Nanobody substitutions against a Myxococcales host attachment protein

A glutamate on a strand of the host attachment protein from Myxococcales bacterium FL481 marked the site: in the starting model, both CDR2 and CDR3 of a 125-residue nanobody hydrogen-bonded to it. All structures and binding changes described here came from computation, and none was measured.

Target sequence: MKLGNTWILVADASRGRILLQRRDGAALERVFTADFRNPGLEPGPTRRQQHQQRRTGPHSAARRDRSQRHAHAEFARELAGTLDQATHAAALDHIVLVAPPALLGEIRTHMSSPARGRVCAELHKDYVRMTDRELTRRLGDVLYFAPRPAV

Starting nanobody: QVQLVETGGGLVQAGGSLRLSCAASGRTSGINTMAWFRQAPGTEREFVALITSYGTTNYADSVKGRFVISRDNDKNMAYLQMNSLKSEDTAIYYCGARAGDIILFGGDPRTFDYWGQGTQVTVSS

This is the structural model for those sequences.
Amino acid sequence: MKLGNTWILVADASRGRILLQRRDGAALERVFTADFRNPGLEPGPTRRQQHQQRRTGPHSAARRDRSQRHAHAEFARELAGTLDQATHAAALDHIVLVAPPALLGEIRTHMSSPARGRVCAELHKDYVRMTDRELTRRLGDVLYFAPRPAV
Amino acid sequence: QVQLVETGGGLVQAGGSLRLSCAASGRTSGINTMAWFRQAPGTEREFVALITSYGTTNYADSVKGRFVISRDNDKNMAYLQMNSLKSEDTAIYYCGARAGDIILFGGDPRTFDYWGQGTQVTVSS
């Protein structure tokens, strides 16, 4: 029994991608050709790095932590918005979230209620560096059980 | 490596309330989901409710609005508050737990790693 199209978001704080499992259970395929990238985590200029070294006190570290949290939250909002739009457009029936715990929590916070209702599984792991083939194998049980209807 | 013990079952009149508790002990750090199932004589084990370690819940349609699942991660406890009980809620109630990296929001009993021995709930008319 086929359960419909499943979108699988695989992300960490710096980048992400979305894979599709079609209702016929075929191998995973990319929904978008290019990865999502978090521009707020790009390295600062060389002068900022030298300046930061000279300012090794806790105030410099705290300012960078706040900037990273902001960039992290904005990236999560972009990813959630993409899932919201796909849900509204009826492009997916189920969502699987694969991301480290902090990012995954931020993504869920920014998702709409309808999109959150489509989430059928979560993996609190950073799998961004896996190939699509490795990810297909690692997600085998998730893809089998999560969208499965009750018998 | 994980033991689950249910308590709080008993006899209650229709329309009444009952609160079940499930205590987990042993190697509990890997548990990502706790759930309640029930089984009446001659039937298969039926999903009732689940809760993840971060508080997301799912309910069977037959209990929505009447039952509330909760958990206390520090005590490794899950609770099922059962209100507006009906005779068809009569069953042995089982606590289940799922461990590992994969968090499923479905209630398929085959995906649960650990089970308690059950506690009887009887609803009289």
């Amino acid at each position: 029994m086929k359960l419909g199209n499943t979108w699988i978001l695989v992300a960490d704080a710096s980048r992400g991608r979305i894979l599709l499992q079609r209702r016929d259970g075929a191998a995973l395929e990319r929904v978008f050709t290019a990865d999502f990238r978090n521009p707020g985590l790009e390295p600062g200029p060389t002068r900022r790095q030298q300046h930061q070294q000279r300012r090794t006190g806790p105030h410099s570290a705290a300012r960078r932590d706040r900037s990273q949290r902001h960039a992290h939250a904005e990236f999560a909002r972009e990813l959630a918005g993409t899932l919201d739009q796909a849900t509204h457009a009826a492009a997916l029936d189920h969502i699987v979230l694969v991301a480290p715990p902090a990012l995954l929590g931020e993504i869920r916070t920014h998702m709409s209620s309808p999109a959150r209702g489509r989430v059928c599984a979560e993996l609190h792991k950073d799998y961004v560096r896996m190939t699509d083939r490795e990810l297909t194998r690692r997600l085998g049980d998730v893809l089998y059980f999560a969208p499965r209807p009750a018998v | 490596q994980v033991q689950l013990v249910e308590t709080g079952g008993g006899l209650v009149q229709a329309g009444g309330s009952l609160r079940l508790s499930c205590a987990a002990s042993g190697r509990t750090s890997g548990i990502n989901t706790m759930a309640w199932f029930r089984q009446a004589p001659g039937t298969e084990r039926e999903f009732v409710a689940l809760i993840t370690s971060y508080g997301t819940t799912n309910y069977a349609d037959s209990v929505k609005g009447r039952f509330v699942i909760s958990r206390d991660n520090d005590k490794n406890m899950a609770y099922l508050q059962m209100n507006s009980l009906k005779s068809e809620d009569t069953a042995i109630y089982y606590c289940g737990a799922r461990a590992g990296d994969i968090i499923l929001f479905g209630g398929d009993p085959r995906t649960f790693d650990y089970w308690g021995q059950g506690t009887q709930v009887t609803v009289s008319s």

Numbering ran sequentially along each chain, with no antibody scheme. Every substitution was in the binder, made on the best design so far, called the parent sequence.

Design 1. The substitutions were p.Leu104Val, p.Gly106His, p.Arg110Pro and p.Thr111Leu, all in CDR3. Leu104 had rested on target Ala146 and Thr111 on target Phe145, while Arg110 lay near target Arg148 and Gly106 had no lasting partner. Carrying these, the nanobody was predicted to bind more strongly than the start, and it became the parent sequence. His106 met target Cys120, Leu111 kept the Phe145 contact, Val104 touched the target only lightly and Pro110 had no stable contact. Binder Arg98 gained a salt bridge to target Asp141, while binder Asp101 lost one to target Lys125. Relieved charge repulsion and new packing may both have helped, but no substitution was isolated.

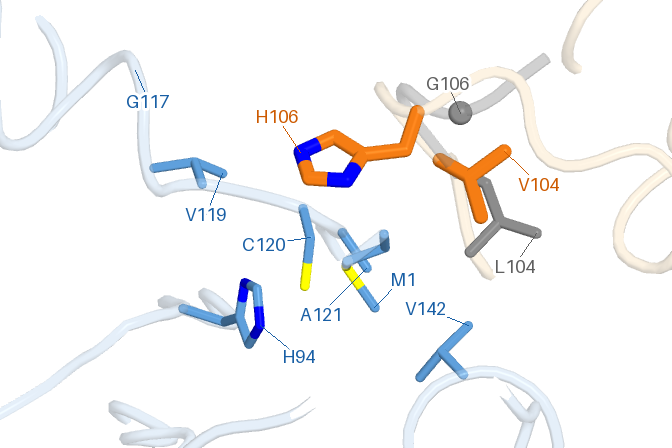
Substitutions p.Leu104Val and p.Gly106His, old side chains gray and new ones orange, beside target Cys120, Ala121 and Val142 in blue. Here and below, any dashes link polar atoms that lie close in one sampled model; the text counts only contacts that most of the models share.

Design 2. This combined p.Val104Leu and p.Phe105Lys. Val104 had grazed target Cys120, Ala121 and Val142; Phe105 had covered target Val119 through Glu122, with a backbone hydrogen bond to Cys120. Basically, the pair pushed predicted binding far downward and was dropped. No reliable complex emerged. Since the starting design had accommodated Leu104, exchanging a well-packed ring for a charged chain seemed the likelier cause.

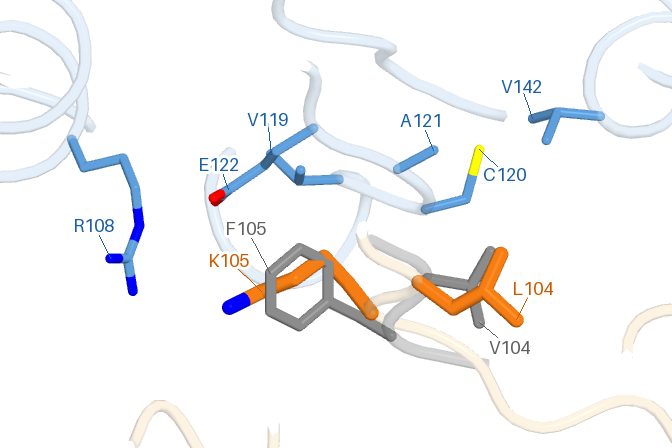
Substitutions p.Phe105Lys and p.Val104Leu with target Val119, Cys120, Ala121 and Glu122.

Design 3. Next came p.Asp101His, p.Ile103Leu, p.Phe105Leu and p.Asp108Glu. Ile103 and Phe105 had paired their backbones with target Glu122 and Cys120, while Asp101 touched target Leu123 and Asp108 target Phe145. With these introduced, the computed verdict was severe impairment, so the parent stayed. The binder's placement was uncertain. Beta-branched isoleucine favors an extended backbone more than leucine does, so weakened strand pairing was one possibility.

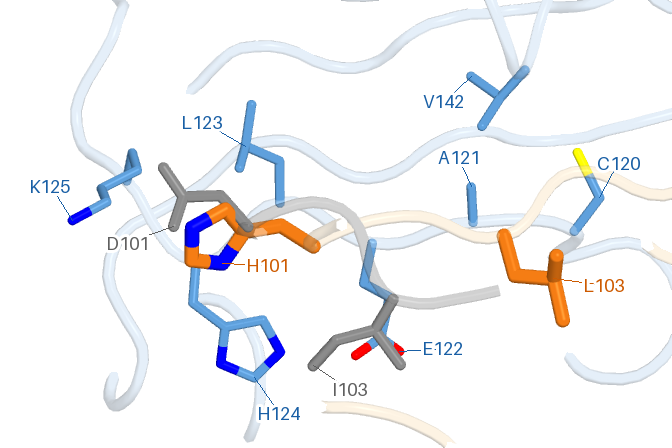
Substitutions p.Asp101His and p.Ile103Leu, laid onto the parent's pose, along target Glu122, Leu123 and His124.

Design 4. Here p.Asp108Leu and p.Leu111Trp replaced two residues that had leaned on target Phe145. With the parent sequence as baseline, they sharply lowered predicted affinity and were not kept. The model gave no dependable arrangement; two larger side chains may have crowded the same ring.

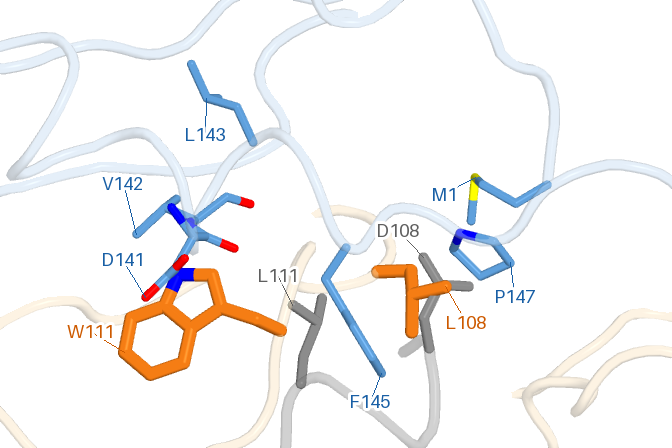
Substitutions p.Leu111Trp and p.Asp108Leu around target Val142, Phe145 and Pro147.

Design 5. The set was p.Tyr54Lys, p.Ile102Phe, p.Phe105Met and p.Leu111Asn. In that order, the old residues had touched target His124 (faintly), Leu123 and Leu139, Val119 through Glu122, and Phe145. Carrying the set, the nanobody was expected to be a far weaker binder, and the parent stood. It could not be placed reliably, perhaps because several hydrophobic contacts were reshaped at once.

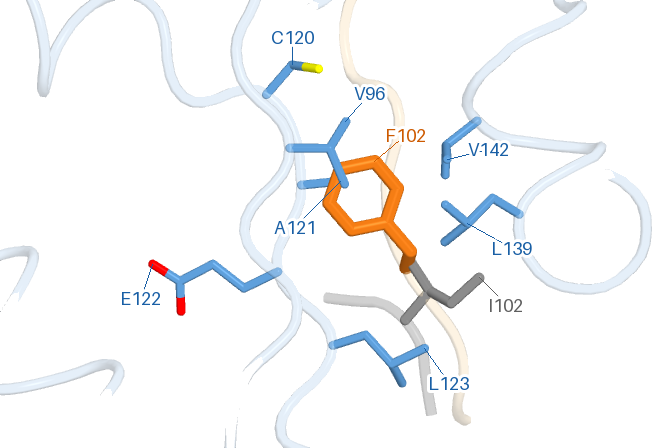
Substitution p.Ile102Phe, laid onto the parent's pose, among target Leu123, Leu139 and Val142.

Design 6. This carried p.Tyr54Trp, p.Arg98Met, p.Asp101Asn and p.Leu111Lys. Arg98 had formed the salt bridge to target Asp141; Tyr54, Asp101 and Leu111 had bordered target His124, Leu123 and Phe145. In essence, the changes drove modelled binding steeply down and were discarded. No trustworthy contacts could be read, but losing an ion pair and putting a charge beside a hydrophobic ring were plausible costs.

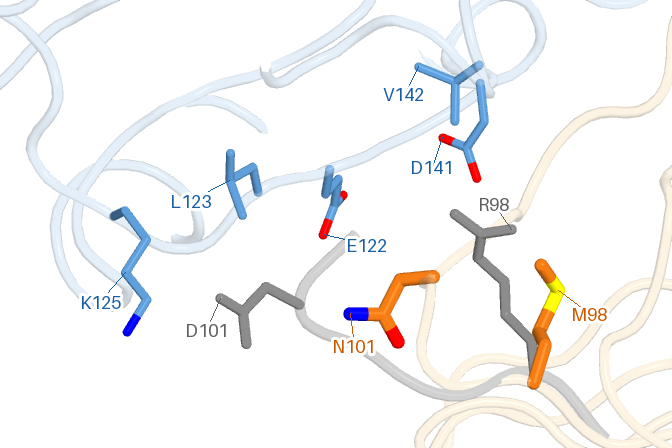
Substitutions p.Asp101Asn and p.Arg98Met, laid onto the parent's pose, near target Leu123, Lys125 and Asp141.

Design 7. The substitutions were p.Phe105Gln and p.Pro110Ser. Phe105 had lain across target Val119 through Glu122, whereas Pro110 had no regular partner. Once both were introduced, the predicted verdict was a large improvement, and this became the parent sequence. Gln105 kept the backbone bond to target Cys120, still lay against Cys120 and Glu122, and added a hydrogen bond to Glu122. Ser110 brushed target Phe145 and Ala146. An amide able to donate to a carboxylate probably suited this spot, although freeing the loop from proline could also have contributed.

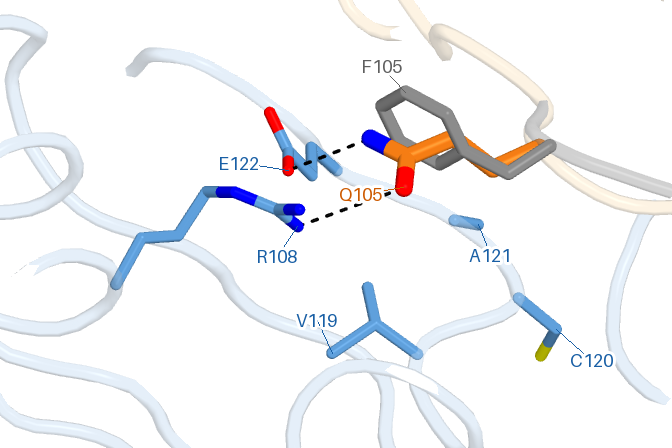
Substitution p.Phe105Gln beside target Val119, Cys120 and Glu122.

Design 8. This paired p.Asp108Thr with p.Leu111Ile. Both old residues had contacted target Phe145, and Asp108 also target Ala146. Relative to the new parent, the pair lowered computed affinity and was set aside. Ile111 stayed on Phe145, but Thr108 only skimmed target Met1, suggesting that the cost lay in lost packing at binder position 108.

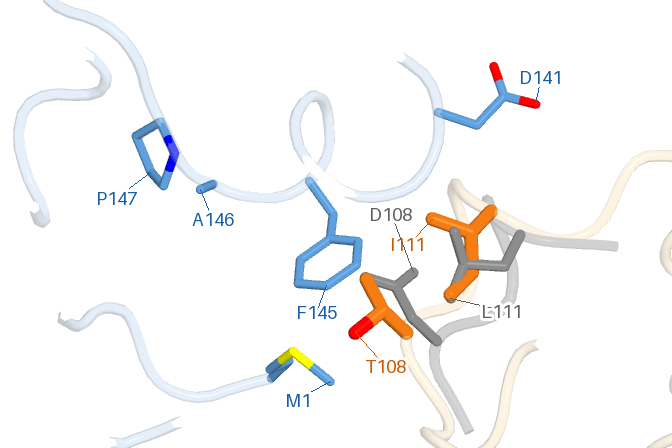
Substitutions p.Leu111Ile and p.Asp108Thr with target Met1, Phe145 and Ala146.

Design 9. Next were p.Tyr54Lys, p.Asp101Lys, p.Ile102Asp and p.Val104Ser. The old residues had respectively met target His124, Leu123, the Leu139 and Val142 pair, and, lightly, Cys120 and Ala121. So substituted, the nanobody was predicted to bind far more weakly, leaving the parent unchanged. No convincing complex was obtained. A carboxylate facing leucine and valine would be costly to bury, making Asp102 a reasonable suspect.

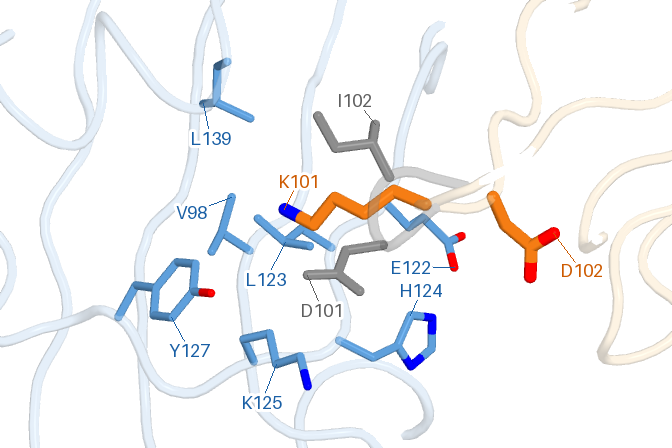
Substitutions p.Ile102Asp and p.Asp101Lys, laid onto the parent's pose, near target Leu123, Lys125 and Leu139.

Design 10. This combined p.Gln105Phe and p.His106Phe. Both old residues had rested on target Cys120, and Gln105 had hydrogen-bonded to target Glu122. Basically, the pair pushed expected binding downward and was not retained. Yet Phe105 regained target Val119 and Ala121, and Phe106 reached target Val142 and Phe145 through Pro147. The wider contact did not explain the result. Losing the glutamine's bond may have mattered, although binder Tyr54 now bonded to target Glu122.

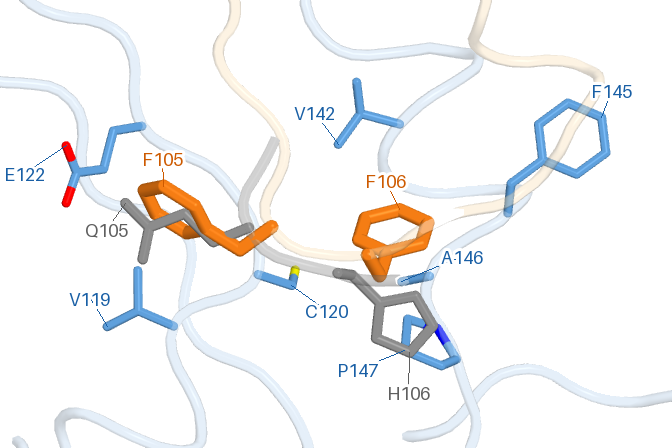
Substitutions p.Gln105Phe and p.His106Phe with target Cys120, Glu122, Val142 and Phe145.

Design 11. The set was p.Ile102Phe, p.Gln105Trp, p.His106Phe and p.Asp108Asn. Ile102 had sat against target Leu139 and Val142, Gln105 and His106 against target Cys120, and Asp108 against target Phe145 and Ala146. With these introduced, the modelled verdict was heavy impairment, and the parent remained. The binding geometry was unresolved; the bulkier rings may not have fitted together.

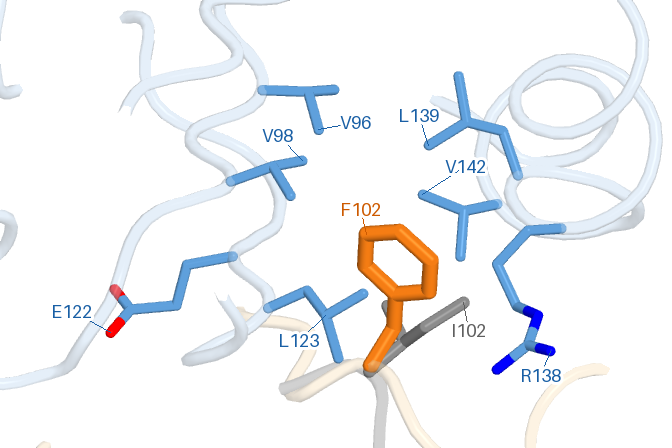
Substitution p.Ile102Phe near target Leu123, Leu139 and Val142.

Design 12. Here p.Thr56Lys in CDR2 accompanied p.Asp108Val. Thr56 had just reached target Arg108, while binder Asp108 had lain on target Phe145 and Ala146. Against the parent baseline, they greatly lowered predicted affinity and were dropped. Lys56 held no lasting contact, and Val108 only grazed Phe145. Lost packing, and possibly repulsion between lysine and the target arginine, could account for this.

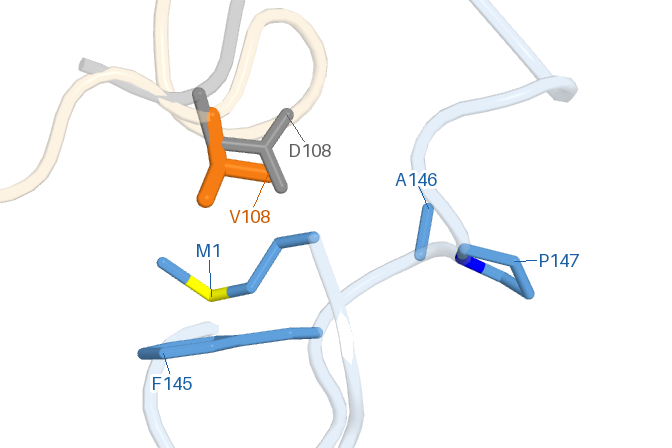
Substitution p.Asp108Val beside target Phe145, Ala146 and Pro147.

Design 13. This carried p.Tyr54Thr, p.Val104Lys, p.Asp108Glu and p.Ser110His. Tyr54 had leaned on target His124, Val104 had skimmed target Cys120 and Ala121, and Asp108 and, loosely, Ser110 had met target Phe145 and Ala146. Bearing all four, the nanobody was computed to be a much weaker binder and was not carried forward. Without a credible model of the complex, the cause stayed open.

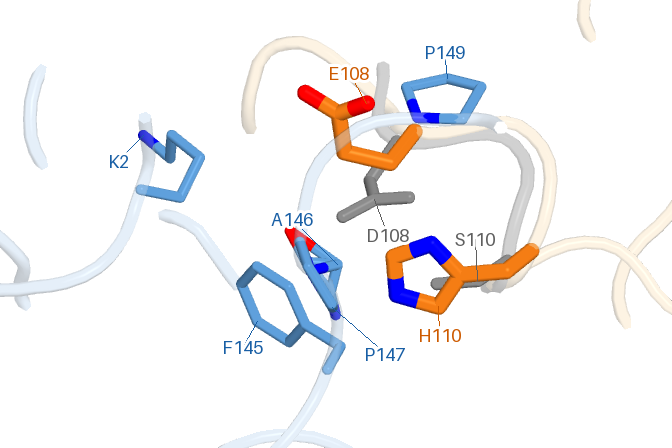
Substitutions p.Ser110His and p.Asp108Glu, laid onto the parent's pose, by target Phe145, Ala146 and Pro147.

Design 14. The substitutions were p.Thr33Ala, p.Gln105Phe, p.His106Phe and p.Asp108Glu. Thr33 in CDR1 had no consistent partner; Gln105 had engaged target Cys120 and Glu122, His106 target Cys120, and Asp108 target Phe145 and Ala146. In short, the set sent predicted binding far downward, and the parent was kept. Unlike design 10, it yielded no reliable pose, pointing to an added cost from Ala33, Glu108 or both.

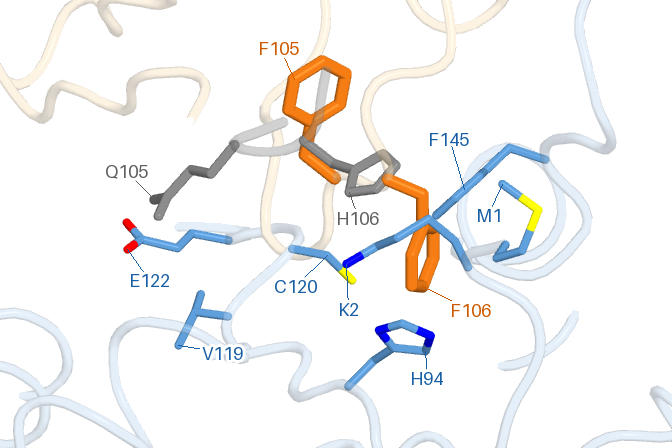
Substitutions p.His106Phe and p.Gln105Phe, laid onto the parent's pose, near target Cys120, Glu122 and Phe145.

Design 15. This combined p.Asp101Gly, p.Val104Pro, p.Gln105Leu and p.Ser110Gly. Asp101 had touched target Leu123 and Gln105 had bonded to target Cys120 and Glu122, while Val104 and Ser110 made only glancing contacts. On their introduction, the predicted verdict was major impairment, so none was kept. The pose moved: binder His106 reached target Gly117 and Arg118, and binder Ile102 left target Leu139. Leu105 kept the backbone bond to Cys120 but lacked the hydrogen bond to Glu122. Two glycines and a proline may have reshaped the loop.

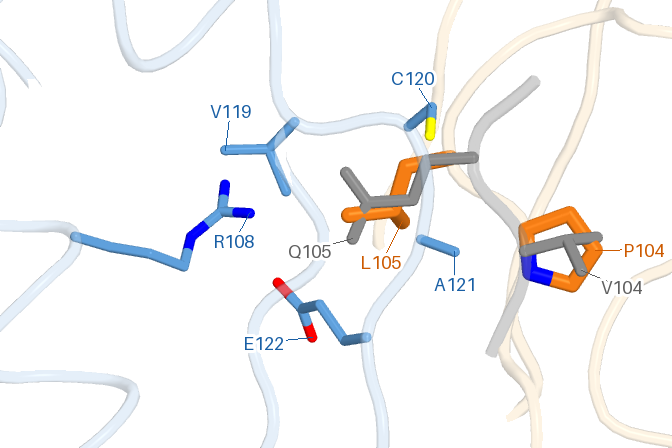
Substitutions p.Gln105Leu and p.Val104Pro along target Cys120, Ala121 and Glu122.

Design 7 was the best overall, predicted to bind far better than the start, with moderate confidence in its modelled interface. Its net changes were p.Leu104Val, p.Phe105Gln, p.Gly106His, p.Arg110Ser and p.Thr111Leu.

Final nanobody: QVQLVETGGGLVQAGGSLRLSCAASGRTSGINTMAWFRQAPGTEREFVALITSYGTTNYADSVKGRFVISRDNDKNMAYLQMNSLKSEDTAIYYCGARAGDIIVQHGDPSLFDYWGQGTQVTVSS

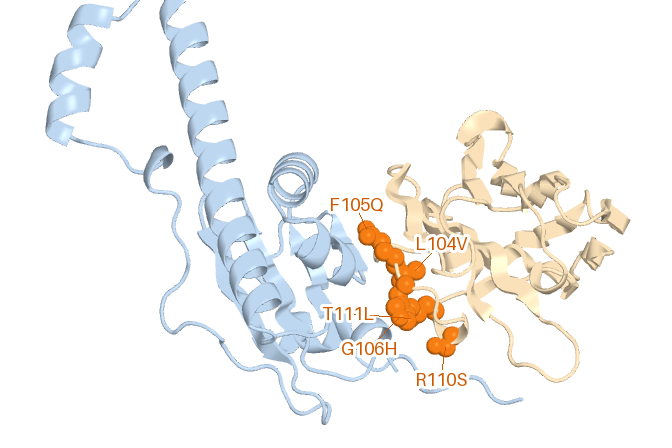
The final complex, target pale blue and binder pale orange, with side chains that differ from the start as orange spheres.

The predictions favored a CDR3 whose backbone paired with target Glu122 and Cys120 through binder positions 103 and 105. Preferred binder side chains were isoleucine at 103, hydrogen-bonding glutamine at 105, aliphatic Ile102 against target Leu139 and Val142, His106 on target Cys120, and short Asp108 with hydrophobic Leu111 at target Phe145. Binder Tyr54 and Asp101 added contacts to target His124 and Leu123. The predictions disfavored rings or charge at binder position 102, lysine at 104, 105 or 111, paired phenylalanines at 105 and 106, and every design that replaced Asp108. Because substitutions always came in groups, each single-position preference remained an inference.